User: The target is an SMI1/KNR4 family protein from Pseudomonas: MSTLAMIRQQCLLLNGARAVEPGFLDEVQSHLGLELADDFREAAEFFDGSGIYVLPLHAIGWAPAPNVLDETRRLRERAGLARQFLVLAQPPASLIVMDCSGGGGRVIWCDDVDVCRLGREALLTAPDSWPTYTAFLEYLISEEQQDRVDLPDDKA

The starting design is a 72-residue minibinder: MSEEEIEELALKAFKELARIIHEELGRPITREDFREIRAEFFNEFKKQFPLSPFKIVKAMLEAVRQVNRENR

Predicted starting complex, target first:
């Protein structure tokens, strides 16, 4: 069983699988000029960014802000984010992006002082990264599973 | 000071905060409580500890996990 197939099963157990709405990824590619990684597209069949409590992600869909399309546009306009990046989340004082150059899917978590430097010049602070979107999801799902053991759900 | 030593000091500081919060709540710290703690205290701790945002969040989360385990 592939790593993504395992992640799909884990998403089912955590929150139920929630696919990205049809047409949204095509809109992201068209409006942002990005080529989305194969594994990101495959994960979108069961994961729309929802259900991760300890690290809230932007929605992968037309949901009201924050969503990956609108926030990527905003950071391009307001912060000089280079055009190869899709914004996945904005934790406090930081930014998580996927590098879509060459159809890749490297995920980078950097300090927000480096937003305008990403992809253009050396960063002022050392980032954390995952070589693929799949590796990033594996990390997130593993942490969410551990958190459900150690941190009770308010709604349970 | 090495990054590992800084991480250990950060974890210790976050546990002190988490213990105070746990005592005030009188119950285990929940996932929603953690999101509020992170929102309120992240920037202060980022100023105190020269660690990446990822490592700060990781230490804050581990501190809360450990405090809940200690009080189980």
């Amino acid at each position: 069983m592939s790593t993504l197939a395992m992640i799909r099963q884990q998403c089912l157990l955590l929150n139920g699988a929630r696919a990205v709405e049809p047409g949204f990824l095509d809109e992201v590619q068209s409006h942002l000029g990005l080529e989305l990684a194969d594994d990101f597209r495959e994960a979108a069949e069961f994961f729309d960014g929802s259900g991760i409590y300890v690290l809230p992600l932007h929605a992968i869909g037309w949901a009201p802000a924050p969503n990956v399309l609108d926030e990527t546009r905003r950071l391009r306009e307001r912060a000089g984010l280079a055009r190869q990046f899709l914004v996945l989340a904005q934790p406090p004082a930081s930014l998580i992006v996927m590098d879509c150059s060459g159809g890749g899917g490297r995920v980078i978590w950097c300090d927000d002082v480096d937003v305008c430097r990403l992809g253009r010049e050396a960063l002022l602070t050392a980032p954390d990264s995952w070589p693929t979107y799949t590796a990033f999801l594996e990390y997130l799902i593993s942490e969410e599973q551990q958190d459900r053991v150690d941190l009770p759900d308010d709604k349970a | 000071m090495s990054e590992e030593e800084i991480e250990e000091l950060a974890l210790k500081a976050f546990k002190e905060l988490a213990r105070i919060i746990h005592e005030e709540l009188g119950r285990p710290i929940t996932r929603e409580d953690f999101r509020e703690i992170r929102a309120e205290f992240f920037n202060e701790f980022k100023k105190q500890f020269p660690l990446s945002p990822f490592k700060i969040v990781k230490a804050m989360l581990e501190a809360v996990r450990q405090v809940n385990r200690e009080n189980r």

Where does it sit?

Expert: It covers an acidic stretch of the target from Glu143 to Asp154, loops around Val54 and Pro92, and strands bearing Trp109 and Trp130, mainly using its own second and third helices. All structures and effects on binding here are a model's predictions, presumably reasonable but not measured.

User: Take I29Y, V64M and R65L together. The binder's loop residue Ile29 grazes target Leu151 and Pro152. In helix 3, Val64 rests on target Leu151, and Arg65 forms salt bridges with target Glu143 and Asp147. Does binding go down?

Expert: Yes, predicted binding falls sharply, with no reliable placement of the binder. Removing a positive charge from this acidic patch is a plausible cause, but the three effects cannot be separated.

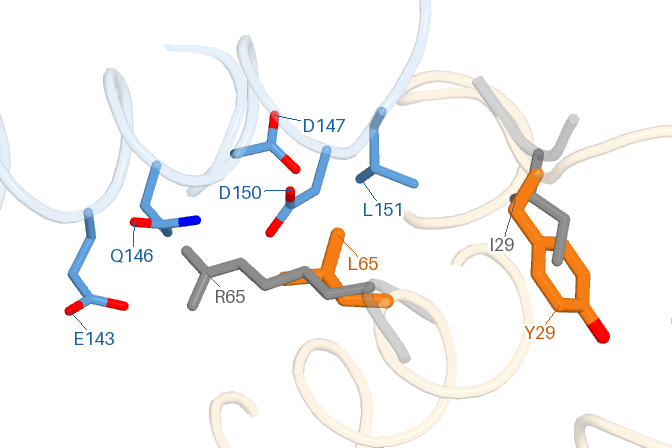
R65L and I29Y, with old side chains gray, new ones orange, and target Glu143, Gln146, Asp147, Asp150 and Leu151 blue. Throughout, dashed lines are the polar contacts of just the one model drawn; the description keeps to bonds found in a majority of the models.

User: Consider R38Q, F54K and R69K on the starting design. Binder Arg38 hydrogen-bonds to the target's Val54 backbone, Phe54 lies against target Trp109, Asp128, Trp130 and Tyr139, and Arg69 pairs with target Asp150. Is binding raised, lowered or preserved?

Expert: Preserved, in the prediction, so the start remains the working design. Gln38 only brushes target Pro92, Lys54 keeps the ring's neighbours, and Lys69 has no lasting partner. Lysine's long chain and charge may suit the aromatic and acidic surroundings of position 54, though gains and losses could be cancelling.

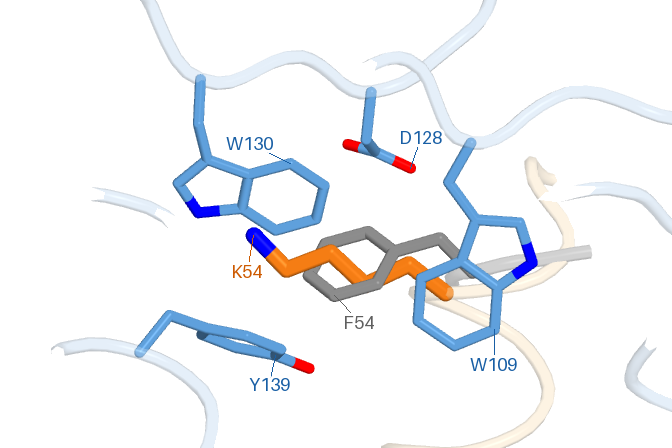
F54K beside target Trp109, Asp128, Trp130 and Tyr139.

User: What's the verdict on R69N alone, replacing that helix 3 partner of target Asp150?

Expert: Unfavorable: much weaker predicted binding, with no dependable pose. Lysine also loses the salt bridge, in a design that holds level, so positive charge near this acidic stretch may matter more than the specific pairing.

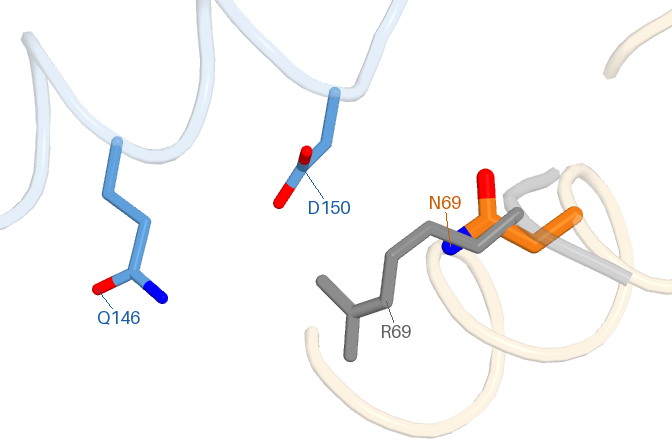
R69N near target Gln146 and Asp150.

User: Binder Arg35, in helix 2, leans on target Tyr53. What does R35M do to affinity?

Expert: It raises predicted affinity, and the working design adopts it. Met35 settles against target Val54 and Pro56, nonpolar residues that probably suit a flexible hydrophobic chain better than a charged one.

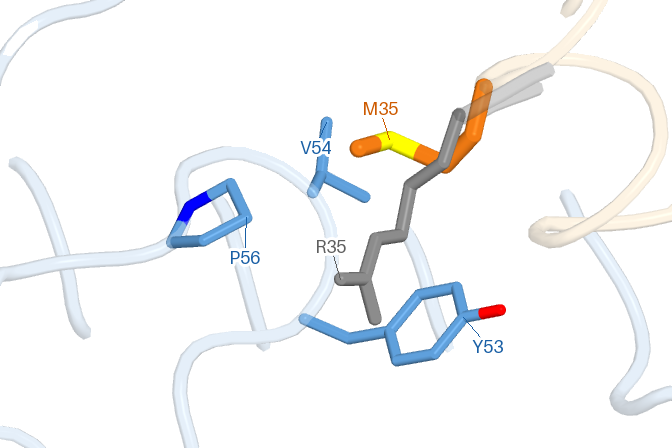
R35M with target Tyr53, Val54 and Pro56.

User: Would you expect F42Y, F54L and L61A to destabilise the complex? Binder Phe42, in helix 2, covers target Pro92 and Ala93. In helix 3, Phe54 sits by the target's Trp109 and Trp130, and Leu61 touches target Val54, Asp147 and Leu151.

Expert: Yes, the modelled complex is less stable, and the changes are dropped. Tyr42 and Leu54 keep the same partners, but Ala61 only skims target Asp147. Lost nonpolar packing at 61 is a reasonable suspect, though this design does not isolate it.

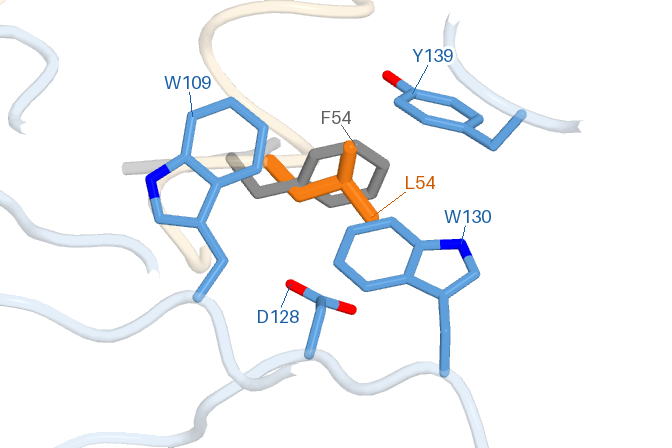
F54L among target Trp109, Asp128, Trp130 and Tyr139.

User: Binder Arg31, in helix 2, touches the target's Tyr53, Arg148 and Leu151, forms a salt bridge with its Glu144, and shares a backbone hydrogen bond with its Pro152. After R31F, does binding go down?

Expert: Yes, predicted binding drops steeply, and no clear binding mode emerges. A rigid, neutral ring cannot replace the salt bridge and may fit poorly.

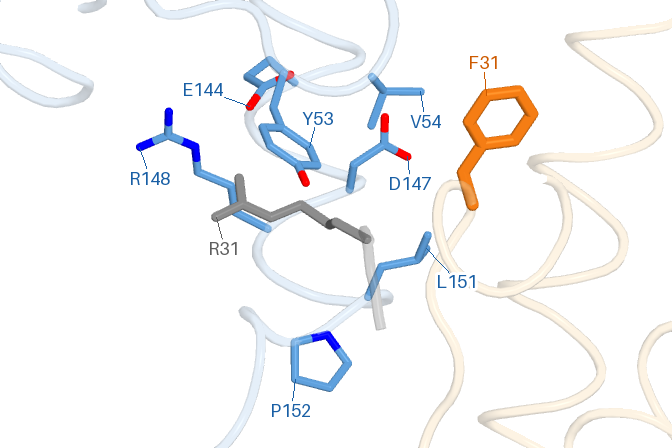
R31F laid onto the working design's pose, near target Tyr53, Glu144, Arg148 and Leu151.

User: Consider R31E, which reverses the charge facing target Glu144. Does it raise, lower or preserve binding?

Expert: It lowers computed binding greatly, again leaving the placement uncertain. Glutamate is probably repelled by the target's nearby acids. Together with the phenylalanine result, this suggests that position 31 needs a positive charge.

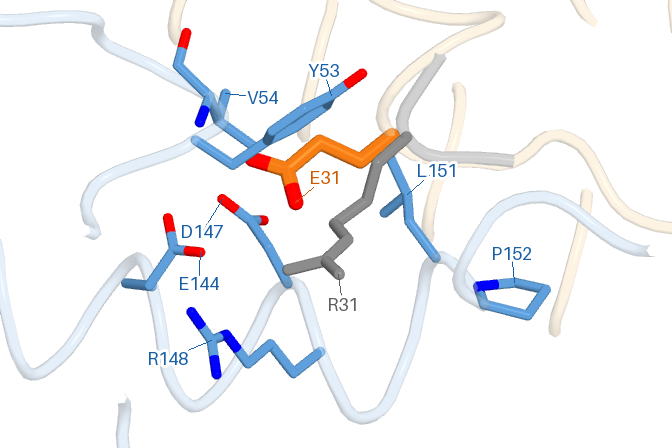
R31E laid onto the working design's pose, near target Glu144, Asp147, Arg148 and Leu151.

User: What's the verdict on I29Q, R38P and P53V? Binder Ile29 lightly meets target Leu151 and Pro152, Arg38 reaches target Val54 and Pro92, and Pro53, at the start of helix 3, nestles against target Ser94 and Asp111.

Expert: Unfavorable: far weaker modelled binding, without a trustworthy pose. Proline at 38 could disrupt helix 2, and a branched valine may fit badly at 53, but no single change can be blamed.

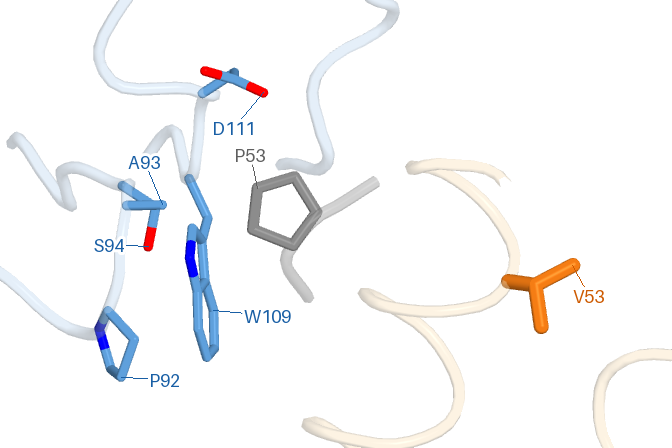
P53V laid onto the working design's pose, near target Ser94, Trp109 and Asp111.

User: Binder Phe42 lies on the target loop at Pro92 and Ala93. What does F42W do to affinity?

Expert: It reduces predicted affinity severely, and the binder finds no settled position. The double ring may be too bulky for the space against this loop.

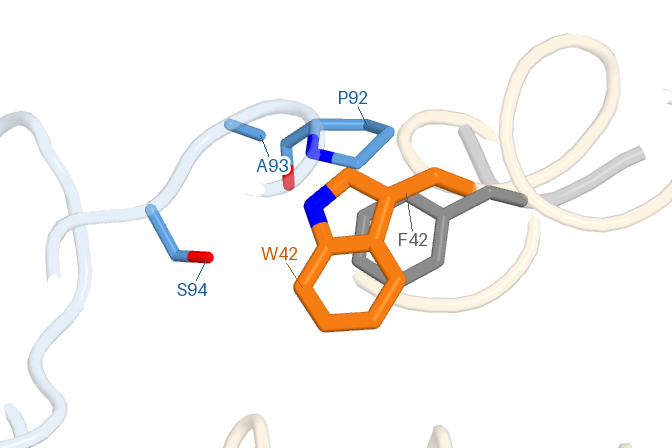
F42W beside target Pro92, Ala93 and Ser94.

User: Would you expect F54M to destabilise the complex? It replaces the binder's ring against target Trp109, Asp128, Trp130 and Tyr139.

Expert: Yes, the complex is predicted to be much less stable. Met54 keeps those neighbours, while binder Glu32, far away, loses a hydrogen bond to target Tyr53. The contacts do not explain so large a drop. Aromatic packing may help, yet the design with lysine here holds level.

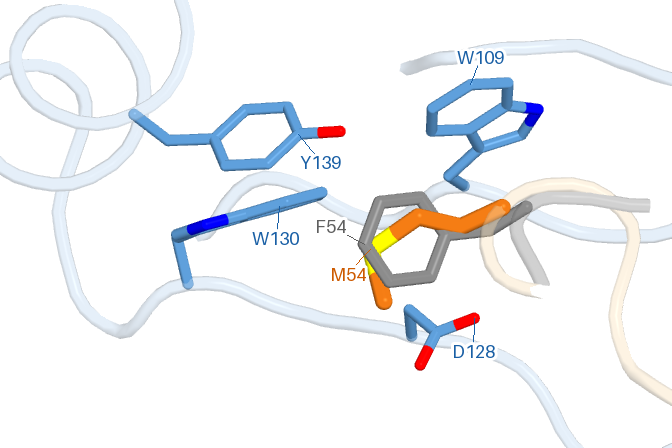
F54M with target Trp109, Asp128, Trp130 and Tyr139.

User: Binder Pro53 rests on target Ser94 and Asp111. With P53M alone, does binding go down?

Expert: Yes, computed binding goes down a long way, with no convincing pose. Proline is compact and suits the first turn of a helix, so a longer chain may crowd the target's strands or loosen the helix start.

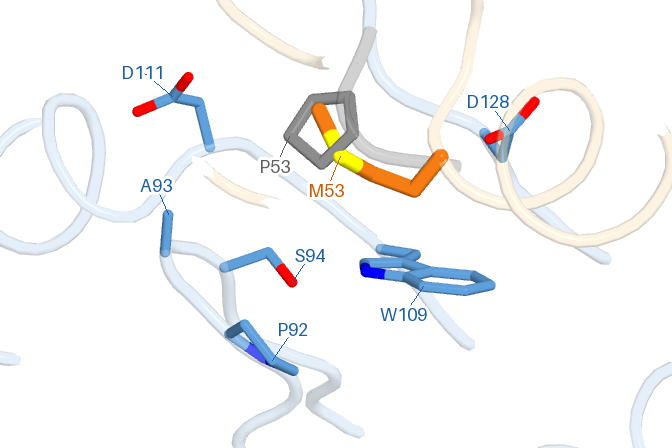
P53M near target Ser94, Trp109, Asp111 and Asp128.

User: Consider F42M, removing the binder's ring from target Pro92 and Ala93. Is binding raised, lowered or preserved?

Expert: Raised, in the prediction, and F42M joins R35M in the working design. Met42 stays on target Pro92, while binder Arg31 gains packing against target Asp153 and binder Lys46 against target Asp111. Some other contacts fade. A slim, flexible chain may let helix 2 sit more comfortably, which would fit the result with tryptophan.

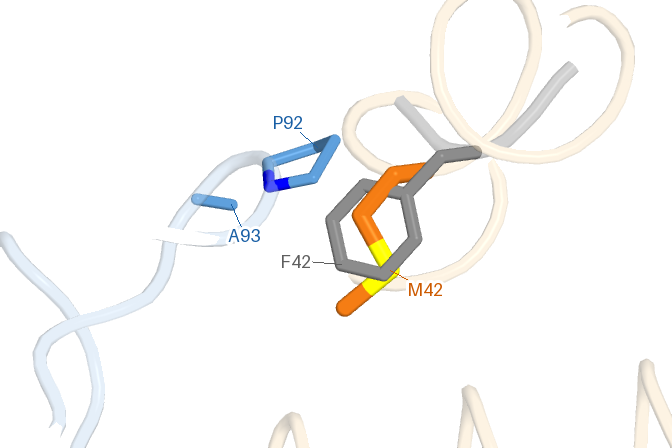
F42M beside target Pro92 and Ala93.

User: What's the verdict on R31K, R38M and A39E, all in helix 2? Binder Arg31 now forms salt bridges with target Glu144 and Asp153, Arg38 hydrogen-bonds to the target's Val54 backbone, and Ala39 just reaches target Pro92.

Expert: Favorable: stronger predicted binding, so all three are carried forward. Lys31 keeps both salt bridges and lies along target Val54, Asp147, Arg148 and Leu151. Met38 and Glu39 only graze target Pro92. The contacts do not reveal which change helps.

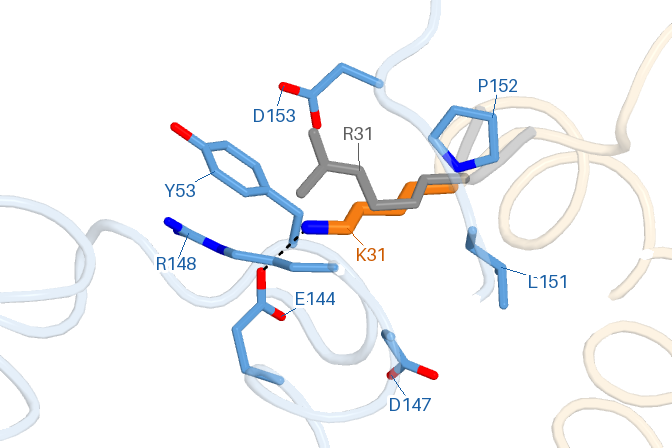
R31K among target Glu144, Asp147, Arg148, Leu151 and Asp153.

User: Binder Pro53 touches target Ser94 and Asp111 in this working design too. What does P53H do to affinity?

Expert: It cuts expected affinity heavily, and the binder cannot be placed reliably. As with methionine, the likely trouble is added bulk or the loss of proline's backbone constraint.

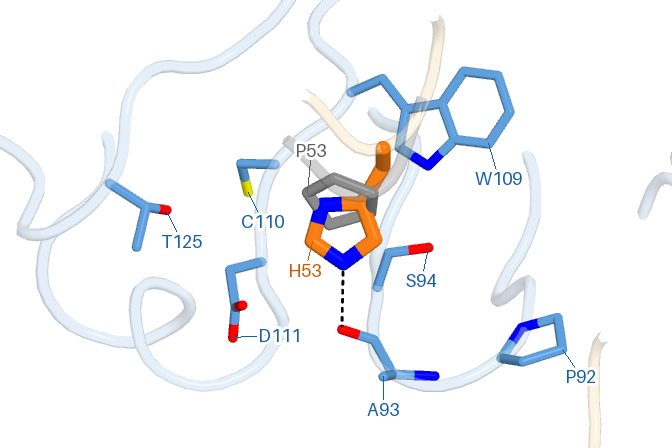
P53H near target Ser94, Trp109, Cys110, Asp111 and Thr125.

User: Would you expect K31R to destabilise the complex? It restores arginine where binder Lys31 pairs with target Glu144 and Asp153.

Expert: No, modelled stability stays about the same, and the working design keeps lysine. Arg31 holds the salt bridge to target Glu144 but not to Asp153. Either positive residue seems to serve, which suggests that the earlier gain owes more to R38M, A39E or both.

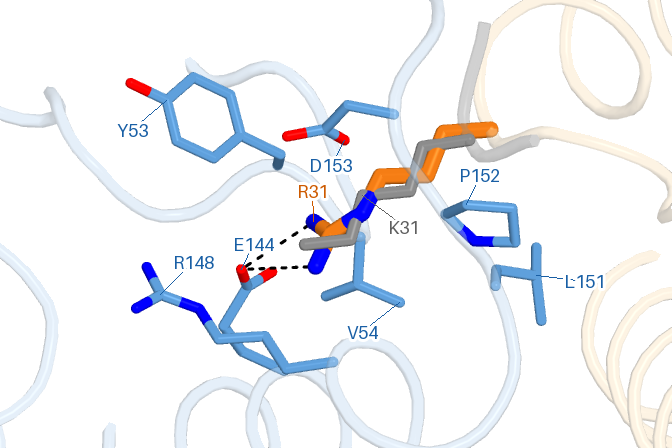
K31R with target Tyr53, Glu144, Arg148, Leu151 and Asp153.

User: Take I29V, F54Y and K55N. Binder Ile29 brushes target Leu151 and Pro152, Phe54 sits against the target's aromatic cluster, and Lys55 beside it forms a salt bridge with target Asp128. Does binding go down?

Expert: Yes, predicted binding is far weaker. Val29 and Tyr54 keep the same neighbours, but Asn55 hardly reaches target Asp128. The lost salt bridge or tyrosine's added hydroxyl could be responsible, though neither is tested alone.

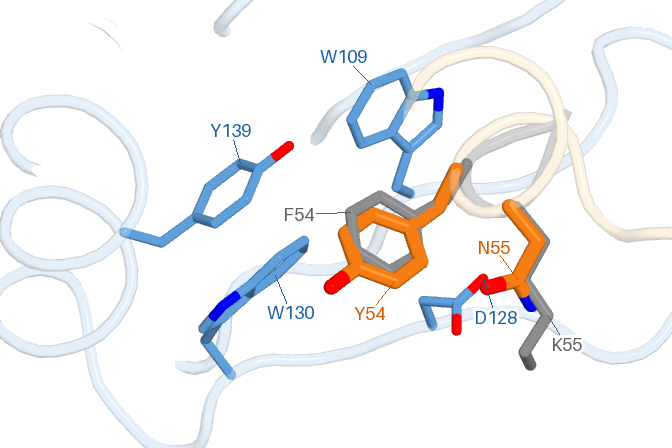
F54Y and K55N beside target Trp109, Asp128, Trp130 and Tyr139.

User: Which design comes out best overall?

Expert: The working design with R31K, R35M, R38M, A39E and F42M, which is predicted to bind far better than the start and has a confidently modelled interface: MSEEEIEELALKAFKELARIIHEELGRPITKEDFMEIMEEFMNEFKKQFPLSPFKIVKAMLEAVRQVNRENR

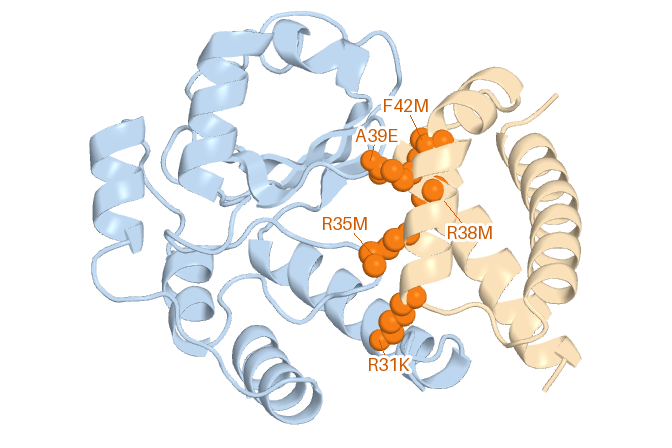
The whole final complex, with the target pale blue, the binder pale orange, and side chains that differ from the start as orange spheres.

User: What does this target want from a binder?

Expert: The predictions favor positive side chains facing its acids: lysine or arginine at binder position 31 for target Glu144, and arginines at 65, 69 and 72 for target Glu143, Asp147 and Asp150. Binder Lys46 and Lys55 likewise meet target Asp111 and Asp128. Of these positions, only 31 and 69 are tested by single changes.

They also favor flexible nonpolar chains against the target's loops, with methionine at binder 35 near target Pro56 and at 42 on target Pro92. Binder Met38 and Glu39 are supported only in combination. In helix 3, they favor keeping Pro53, Phe54 against the target's aromatic cluster, and probably Leu61.

The changes to avoid, on these predictions, are a neutral ring or an acid at 31, tryptophan at 42, larger residues at 53, methionine at 54 and asparagine at 69. Proline within helix 2 and loss of charge at 55 or 65 are also suspect, though seen only alongside other changes.